# Fitting a minibinder to a HicB family nuclease

How can a small helical protein grip a surface where greasy side chains lie among polar ones? This site on an RNase H-like HicB family nuclease from Dyadobacter spans strands, helices and loops. A binder must cover its nonpolar patches without stranding groups that need hydrogen bonds.

Target sequence: MSHIEMNILGEAGNDLLDRLKLLPHEVVGTLRIFSGQQGEYWVGIIPSLNVSGYGENEVDAFEALKENLDTFFEDLFQLSEAERGIAMANIGWKTEKTFPKKFSNSYVDEQKVLKNFDHPEQVKKSILQTA

Starting binder: SRRRGYEGFFLMFLDQLRFLRRFGGSKKSFLNTLRLIMLLMEDHPEISRILERLYEAVENDEASDEEIERYIDELEEVFVRSQ

In silico complex, binder last:
Amino acid sequence: MSHIEMNILGEAGNDLLDRLKLLPHEVVGTLRIFSGQQGEYWVGIIPSLNVSGYGENEVDAFEALKENLDTFFEDLFQLSEAERGIAMANIGWKTEKTFPKKFSNSYVDEQKVLKNFDHPEQVKKSILQTA
Amino acid sequence: SRRRGYEGFFLMFLDQLRFLRRFGGSKKSFLNTLRLIMLLMEDHPEISRILERLYEAVENDEASDEEIERYIDELEEVFVRSQ
């Protein structure tokens, strides 16, 4: 897997499921990001995968998050397809029966995520799209 | 110090370290997560010292999975005790 394009969009309009399609040559999906100030740093987290990034500001935190997410996918693709499915299930993702390389995750506990931040009321919700 | 900053995320990141070890996460992924924890905990001397030992052990491939798990358990114990 040599390249995954990642785009972070503004506010999530609705309560979306996180979704991933994991194919040999592409990762396609949408992932919710929670981000905000944490001490003197900005932190962004994708709670469905427990992947995070930090920096001195929002832009730097999102760049670090994208880099760490790329590494997470590289790790997943070192596993066999069967083992990758088990790893995803371990962190709460479900497979679709009609297309088993597609995954979804609907049970992210937003309140638990928000209370980890210094200022839960200022946390931004964003969408990261992969293609 | 930034007491709330490290308290909020510390246990979550420890759980991520455990996940990475169970599912064969790369050294790169483990150390990336560990570096974030080290930054957030830089004002906690006891935890920082343990994190530095864990970092070195993983970076140099000097620790077994069991030893790494013991480091993570020790970090959790020290953190809970410091609450």

Every structure and outcome here is computed, and none is confirmed by experiment. Each round makes replacements in the template, the best binder so far, and is judged against it.

## Round 1: Phe23Thr

After Phe23Thr, does the binder bind more or less avidly?

Result: Far less avidly, the prediction suggests. Phe23, in helix 1, rests against target Ile86, Ala87 and Asn90. Small, polar threonine probably cannot cover this patch, and the variant has no reliable docked structure.

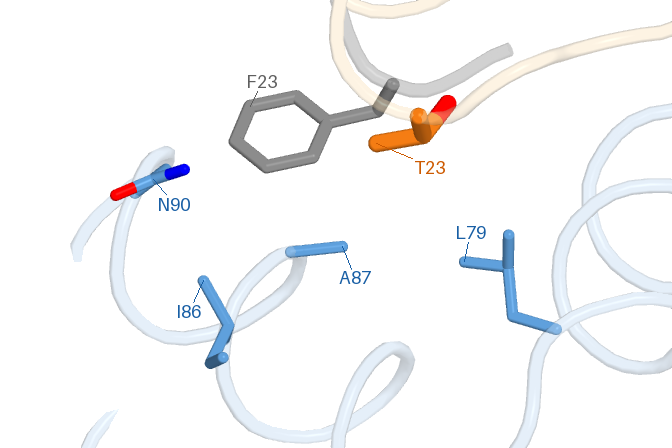
Phe23Thr near target Leu79, Ile86, Ala87 and Asn90, with the old side chain gray, the new orange and target residues blue. These views use one predicted model apiece and draw its polar contacts as dashes; only those that persist from model to model count as bonds in the text.

## Round 2: Arg22Gly

Is Arg22Gly tolerated without loss of affinity?

Result: No, predicted affinity falls. Arg22 only grazes target Asn90, so that contact explains little. Glycine may loosen helix 1, although the variant's placement is too uncertain to tell.

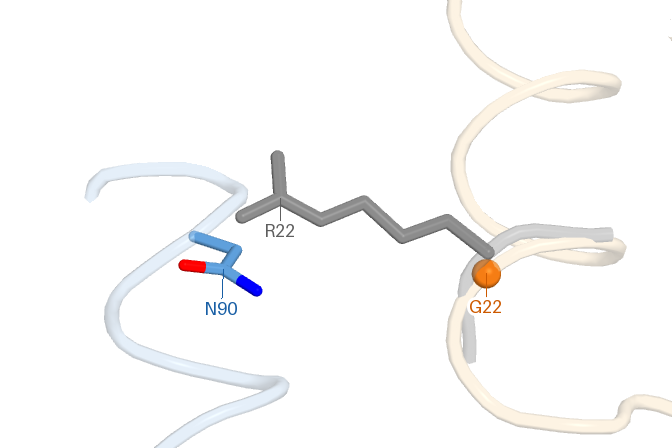
Arg22Gly beside target Asn90.

## Round 3: Phe9Ile and Leu39Arg

Does this pair reduce affinity?

Result: Yes, computed affinity drops. Phe9 in helix 1 meets target Asn116 and Phe117, while Leu39 in helix 2 meets target Tyr41 and Tyr54. The variant cannot be placed reliably. Losing a ring or adding a charge could each be responsible.

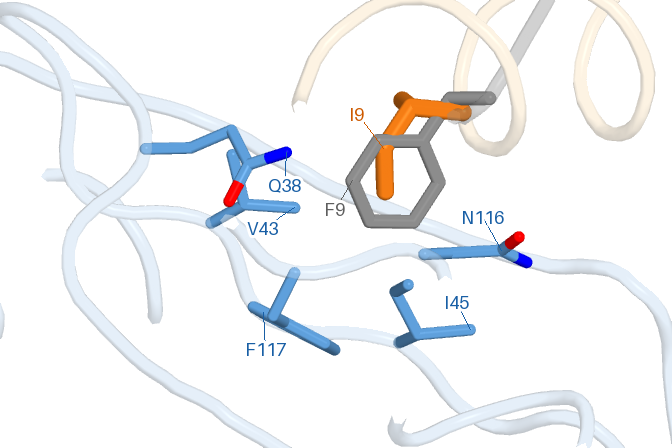
Phe9Ile near target Gln38, Ile45, Asn116 and Phe117.

## Round 4: Arg2Lys and Lys28Ile

With both replacements, is binding more or less avid?

Result: Less avid, in the model. Arg2 in helix 1 contacts target Gly39, and Lys28 in helix 2 contacts target Thr71. With the variant's docking uncertain, neither replacement can be singled out.

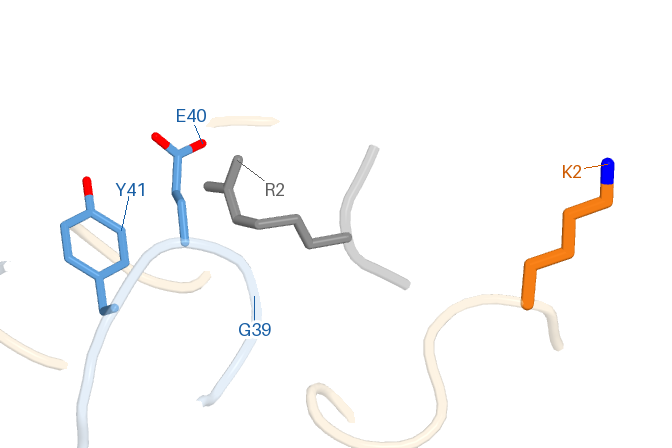
Arg2Lys near target Gly39, Glu40 and Tyr41, with the variant overlaid on the earlier design's pose.

## Round 5: Leu39Met

Is Leu39Met tolerated?

Result: Yes, and predicted affinity even improves. Like leucine, methionine lies against target Tyr41 and Tyr54, but its flexible, sulfur-containing chain may fit the rings better. Binder Lys28 also gains a salt bridge to target Glu67. Met39 enters the template.

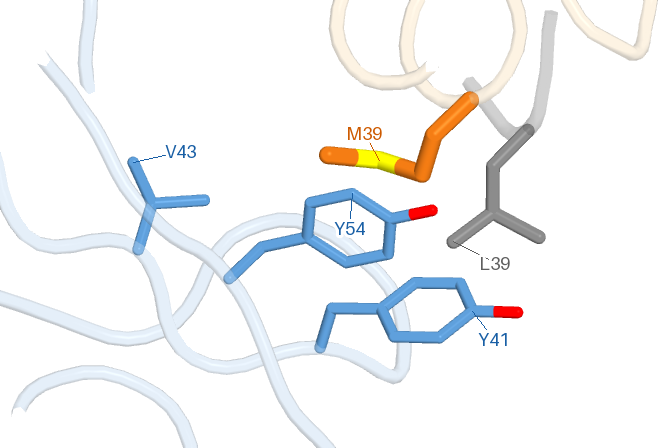
Leu39Met near target Tyr41, Val43 and Tyr54.

## Round 6: Glu42Lys

Does Glu42Lys reduce affinity?

Result: No, it raises computed affinity. This loop position has no lasting target contact as glutamate, whereas lysine forms a salt bridge with target Glu40. The opposite charges may help, although binder Lys28 loses its bridge to target Glu67. Lys42 is carried forward.

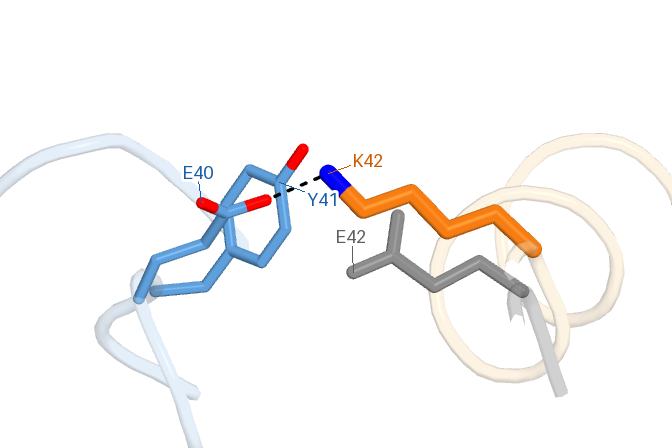
Glu42Lys near target Glu40 and Tyr41.

## Round 7: Asn32Gln

After Asn32Gln, is binding more or less avid?

Result: Apparently neither; predicted binding looks unchanged. Asn32 in helix 2 just brushes target Asn68. The longer glutamine lies against target Asn68 and Thr71 and hydrogen-bonds to both, perhaps merely replacing bonds to water. The template keeps Asn32.

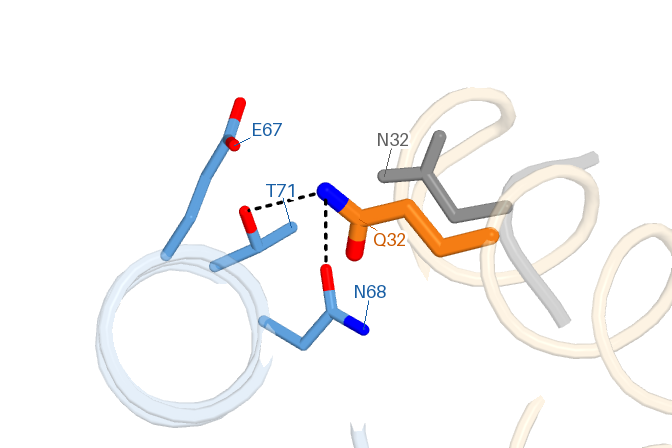
Asn32Gln near target Glu67, Asn68 and Thr71.

## Round 8: Tyr6Asn

Is Tyr6Asn tolerated without loss of affinity?

Result: Yes, and modelled affinity improves greatly. Tyr6 in helix 1 hardly reaches target Gln38, while asparagine hydrogen-bonds to it. A compact amide plausibly suits this partner better than a bulky ring, though the bond may not explain the whole gain. Asn6 joins the template.

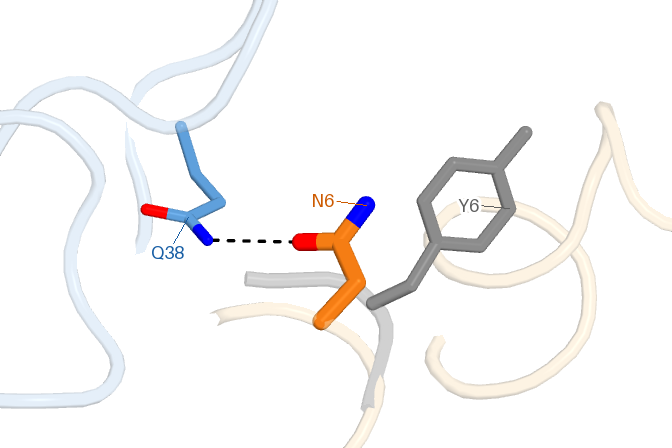
Tyr6Asn beside target Gln38.

## Round 9: Lys42Glu

Does restoring glutamate reduce affinity?

Result: No, predicted affinity stays about as it is. The loop loses its salt bridge to target Glu40, while binder Phe19 gains contact with target Asn90. The bridge appears dispensable in this template, which tempers the explanation in round 6. Lys42 stays.

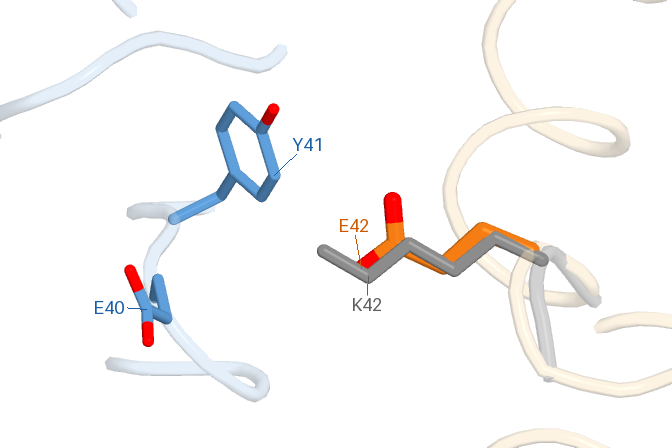
Lys42Glu near target Glu40 and Tyr41.

## Round 10: Arg2Ile and Leu36Phe

With this pair, does the binder bind more or less avidly?

Result: More avidly, the model suggests. Arg2 by now touches target Asp118 and hydrogen-bonds to its backbone; isoleucine gives this up. In helix 2, Leu36 meets target Tyr54, whereas phenylalanine spreads across Val43, Ile45, Ser52, Gly53 and Tyr54.

Binder Met12 also gains contact with target Pro47, and both Met12 and Phe13 with target Asn50. Broader coverage of the strands is a plausible cause, but neither replacement is tested alone. Both enter the template.

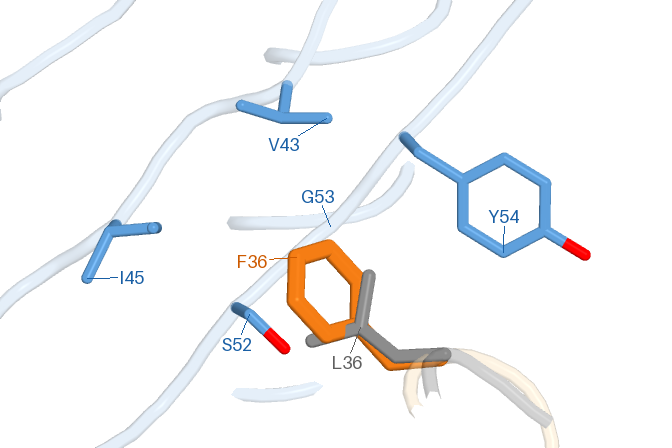
Leu36Phe near target Val43, Ile45, Ser52, Gly53 and Tyr54.

## Round 11: Phe19Tyr

Is Phe19Tyr tolerated?

Result: Yes, with computed affinity essentially unchanged. In helix 1, tyrosine retains phenylalanine's contacts with target Ala87, Asn90 and Ile91 but loses Phe72. Binder Gln16 also loses its hydrogen bond to the target's Leu49 backbone. The retained ring apparently suffices, and the template keeps Phe19.

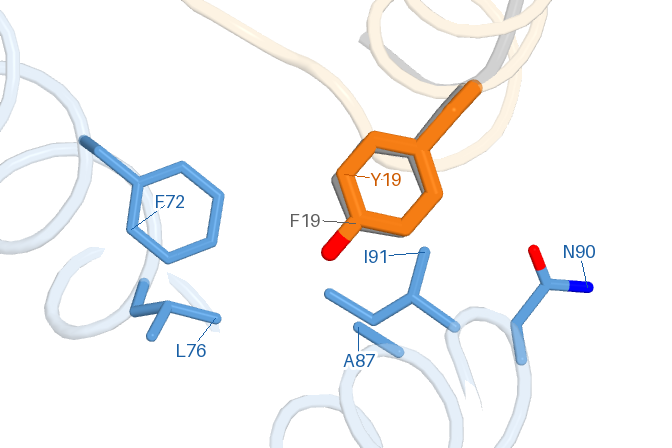
Phe19Tyr near target Phe72, Ala87, Asn90 and Ile91.

## Round 12: Gly5Arg

Does Gly5Arg reduce affinity?

Result: No, the prediction hardly moves. Gly5 in helix 1 skims target Gln38, Lys115 and Asn116, and arginine only skims Gln38 and Asp118. The new charge finds no firm partner, so it probably adds little. Gly5 remains.

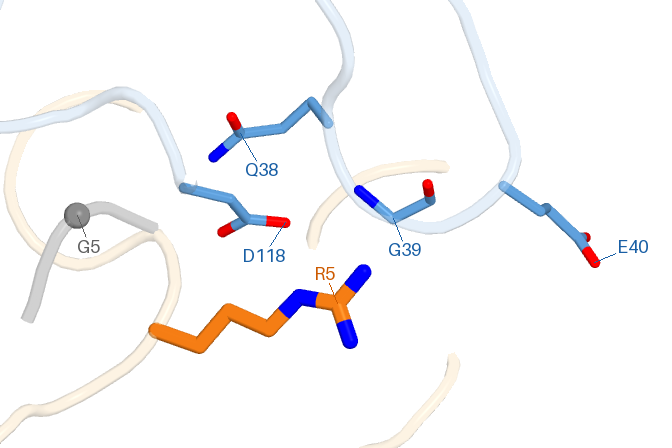
Gly5Arg near target Gln38 and Asp118, with the old binder overlaid on the new pose.

## Round 13: Phe9Tyr and Leu40Val

After these replacements, is binding more or less avid?

Result: Neither, as far as the model shows. Tyr9 keeps phenylalanine's contacts with target Gln38, Ile45 and Asn116 but loses Phe117. In helix 2, Val40 drops leucine's faint contact with target Gln38, and binder Phe36 loses target Gly53. Keeping a ring at position 9 may limit the cost. Neither replacement is adopted.

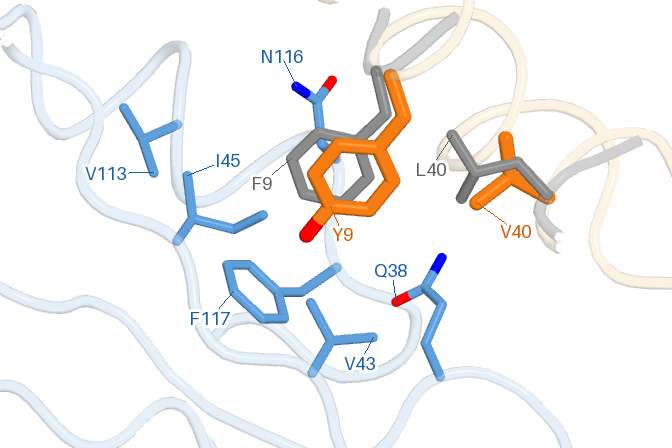
Phe9Tyr and Leu40Val near target Gln38, Ile45, Asn116 and Phe117.

## Round 14: Arg22Asn

Is Arg22Asn tolerated?

Result: Yes, predicted affinity holds. The marginal contact with target Asn90 disappears, and binder Leu20 gains contact with target Phe72. Arginine thus seems inessential, consistent with a glycine-specific problem in round 2, although the template has since changed. Arg22 stays.

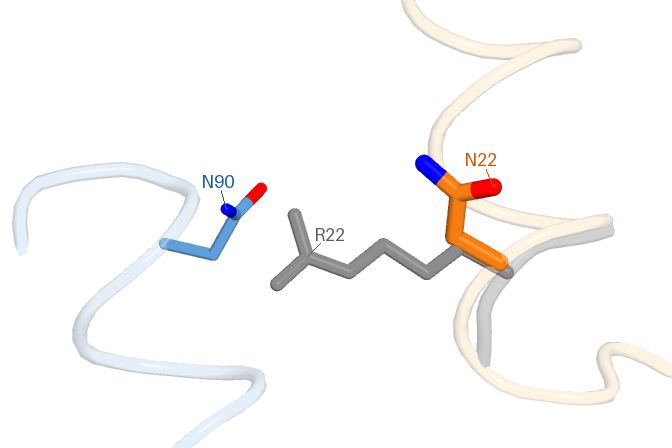
Arg22Asn beside target Asn90.

## Round 15: Lys28Leu

Does Lys28Leu reduce affinity?

Result: No, modelled affinity is about the same. Both side chains lean on target Thr71, suggesting that this contact needs no positive charge. The template keeps Lys28.

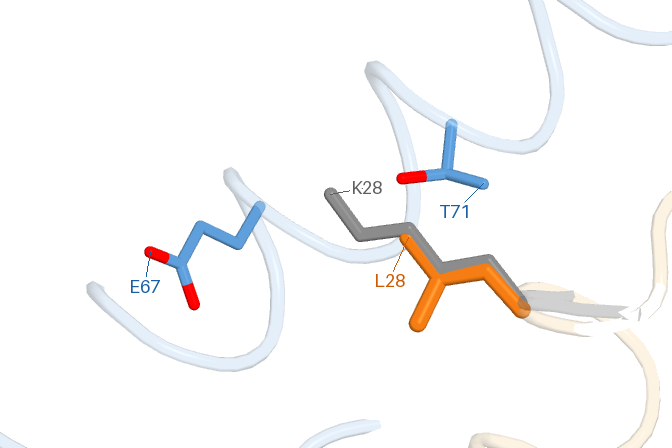
Lys28Leu near target Glu67 and Thr71.

## Round 16: Phe13Tyr

After Phe13Tyr, is binding more or less avid?

Result: Predicted binding looks unchanged. Phe13 in helix 1 covers target Ile45, Asn50 and Ser52. Tyrosine keeps Asn50 and Ser52, but both it and binder Phe36 lose Ile45. These contacts seem to have some slack. Phe13 remains.

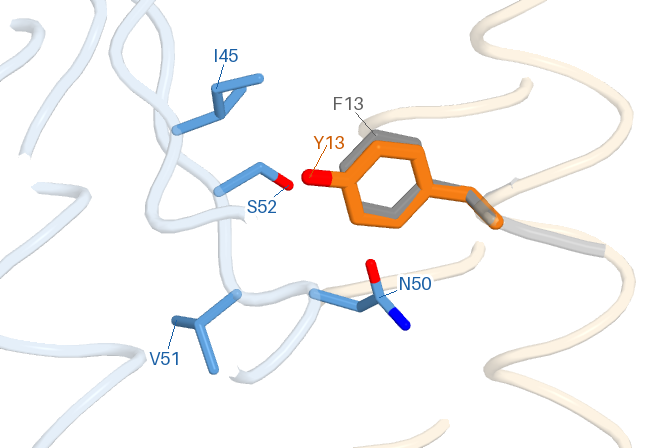
Phe13Tyr near target Ile45, Asn50, Val51 and Ser52.

## Round 17: Phe13Ser

Is Phe13Ser tolerated without loss of affinity?

Result: Yes, computed affinity is roughly level. Serine makes no lasting target contact. Binder Phe36 loses target Ile45, and binder Gln16 loses its bond to the target's Leu49 backbone.

Binder Met12 may compensate, trading target Pro47 for Ile45 and hydrogen-bonding through its backbone to target Asn50. Even a well-placed ring can be dispensable, though the template keeps Phe13.

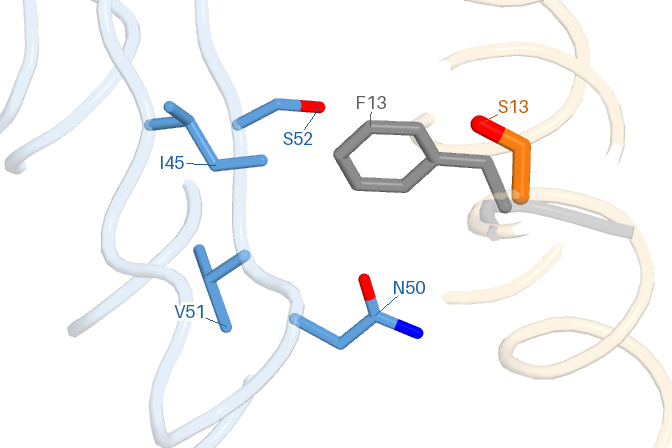
Phe13Ser near target Ile45, Asn50, Val51 and Ser52.

## Round 18: Phe9Val and Met12Lys

Does this pair reduce affinity?

Result: Yes, predicted affinity falls sharply. In helix 1, Phe9 contacts target Gln38, Ile45, Asn116 and Phe117, and Met12 contacts target Pro47 and Asn50. The variant has no dependable bound structure. Shrinking one nonpolar side chain while charging its neighbor may undermine this patch, but their shares are unknown. Both are discarded.

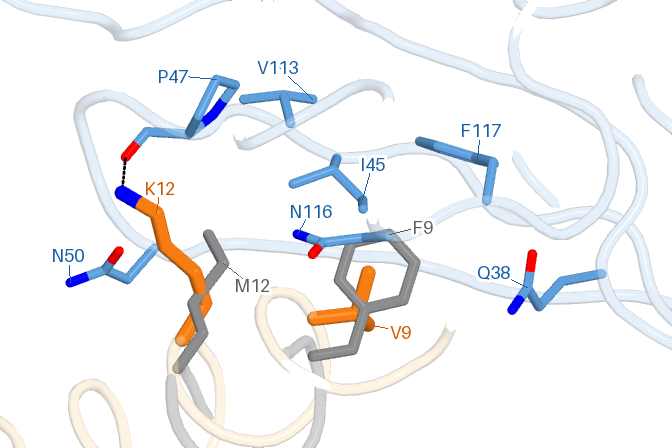
Phe9Val and Met12Lys near target Gln38, Ile45, Pro47, Asn50, Asn116 and Phe117.

## Round 19: Lys28Glu

After Lys28Glu, is binding more or less avid?

Result: Apparently neither, by prediction. Glutamate touches target Thr71 as lysine does, so charge seems to matter little here. Lys28 stays.

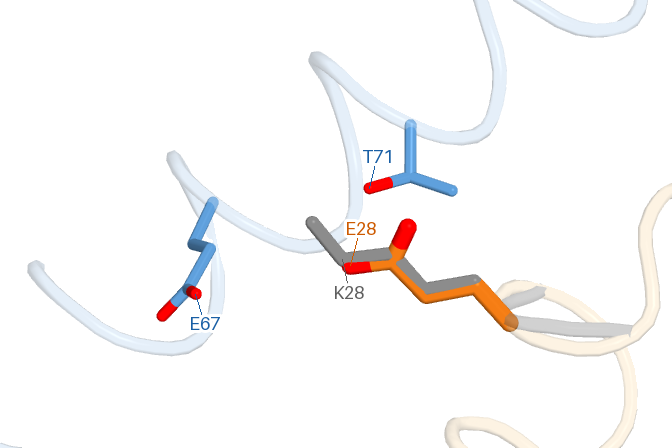
Lys28Glu near target Glu67 and Thr71.

## The resulting binder

The best design is the template from round 10, carrying Arg2Ile, Tyr6Asn, Leu36Phe, Leu39Met and Glu42Lys. Its interface is modelled with confidence, and it is predicted to bind far better than the starting binder.

Final sequence: SIRRGNEGFFLMFLDQLRFLRRFGGSKKSFLNTLRFIMMLMKDHPEISRILERLYEAVENDEASDEEIERYIDELEEVFVRSQ

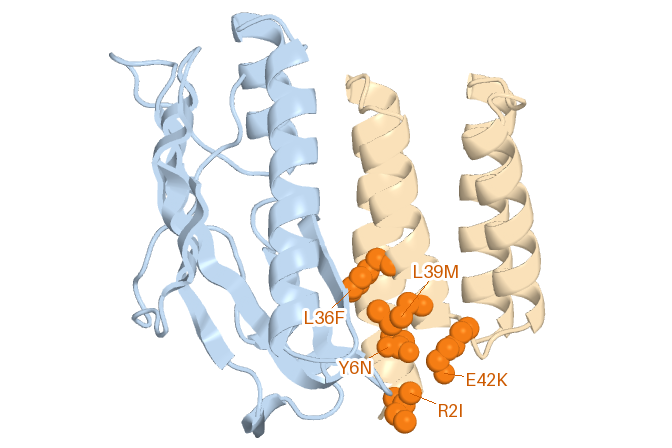
The final complex, with the target pale blue, the binder pale orange and side chains that differ from the start as orange spheres.

## What this target wants from a binder

The predictions favor broad nonpolar coverage. Binder Phe19 and Phe23 cover the target's helical patch around Ala87 and Asn90. On the strands, flexible Met39 suits target Tyr41 and Tyr54, and Phe36 spans Val43, Ile45 and Ser52 through Tyr54, though its benefit is seen only alongside Ile2. An aromatic ring at binder position 9 and methionine at 12 cover the area around target Ile45 and Pro47.

Among polar contacts, the predictions most clearly favor a small amide at binder position 6, facing target Gln38. Other hydrogen bonds join binder Gln16 to target Leu49 and Asn50, binder Asn32 to target Asn68, and binder Ser26 and Ser29 to target Asp75, although their individual worth is unsettled. Binder positions 5, 13, 28 and 42 show latitude in the later templates.

The predictions disfavor threonine at binder position 23, glycine at 22, and the pairing of Lys2 with Ile28. They also disfavor a smaller aliphatic residue at 9 combined with a positive charge at 12 or 39.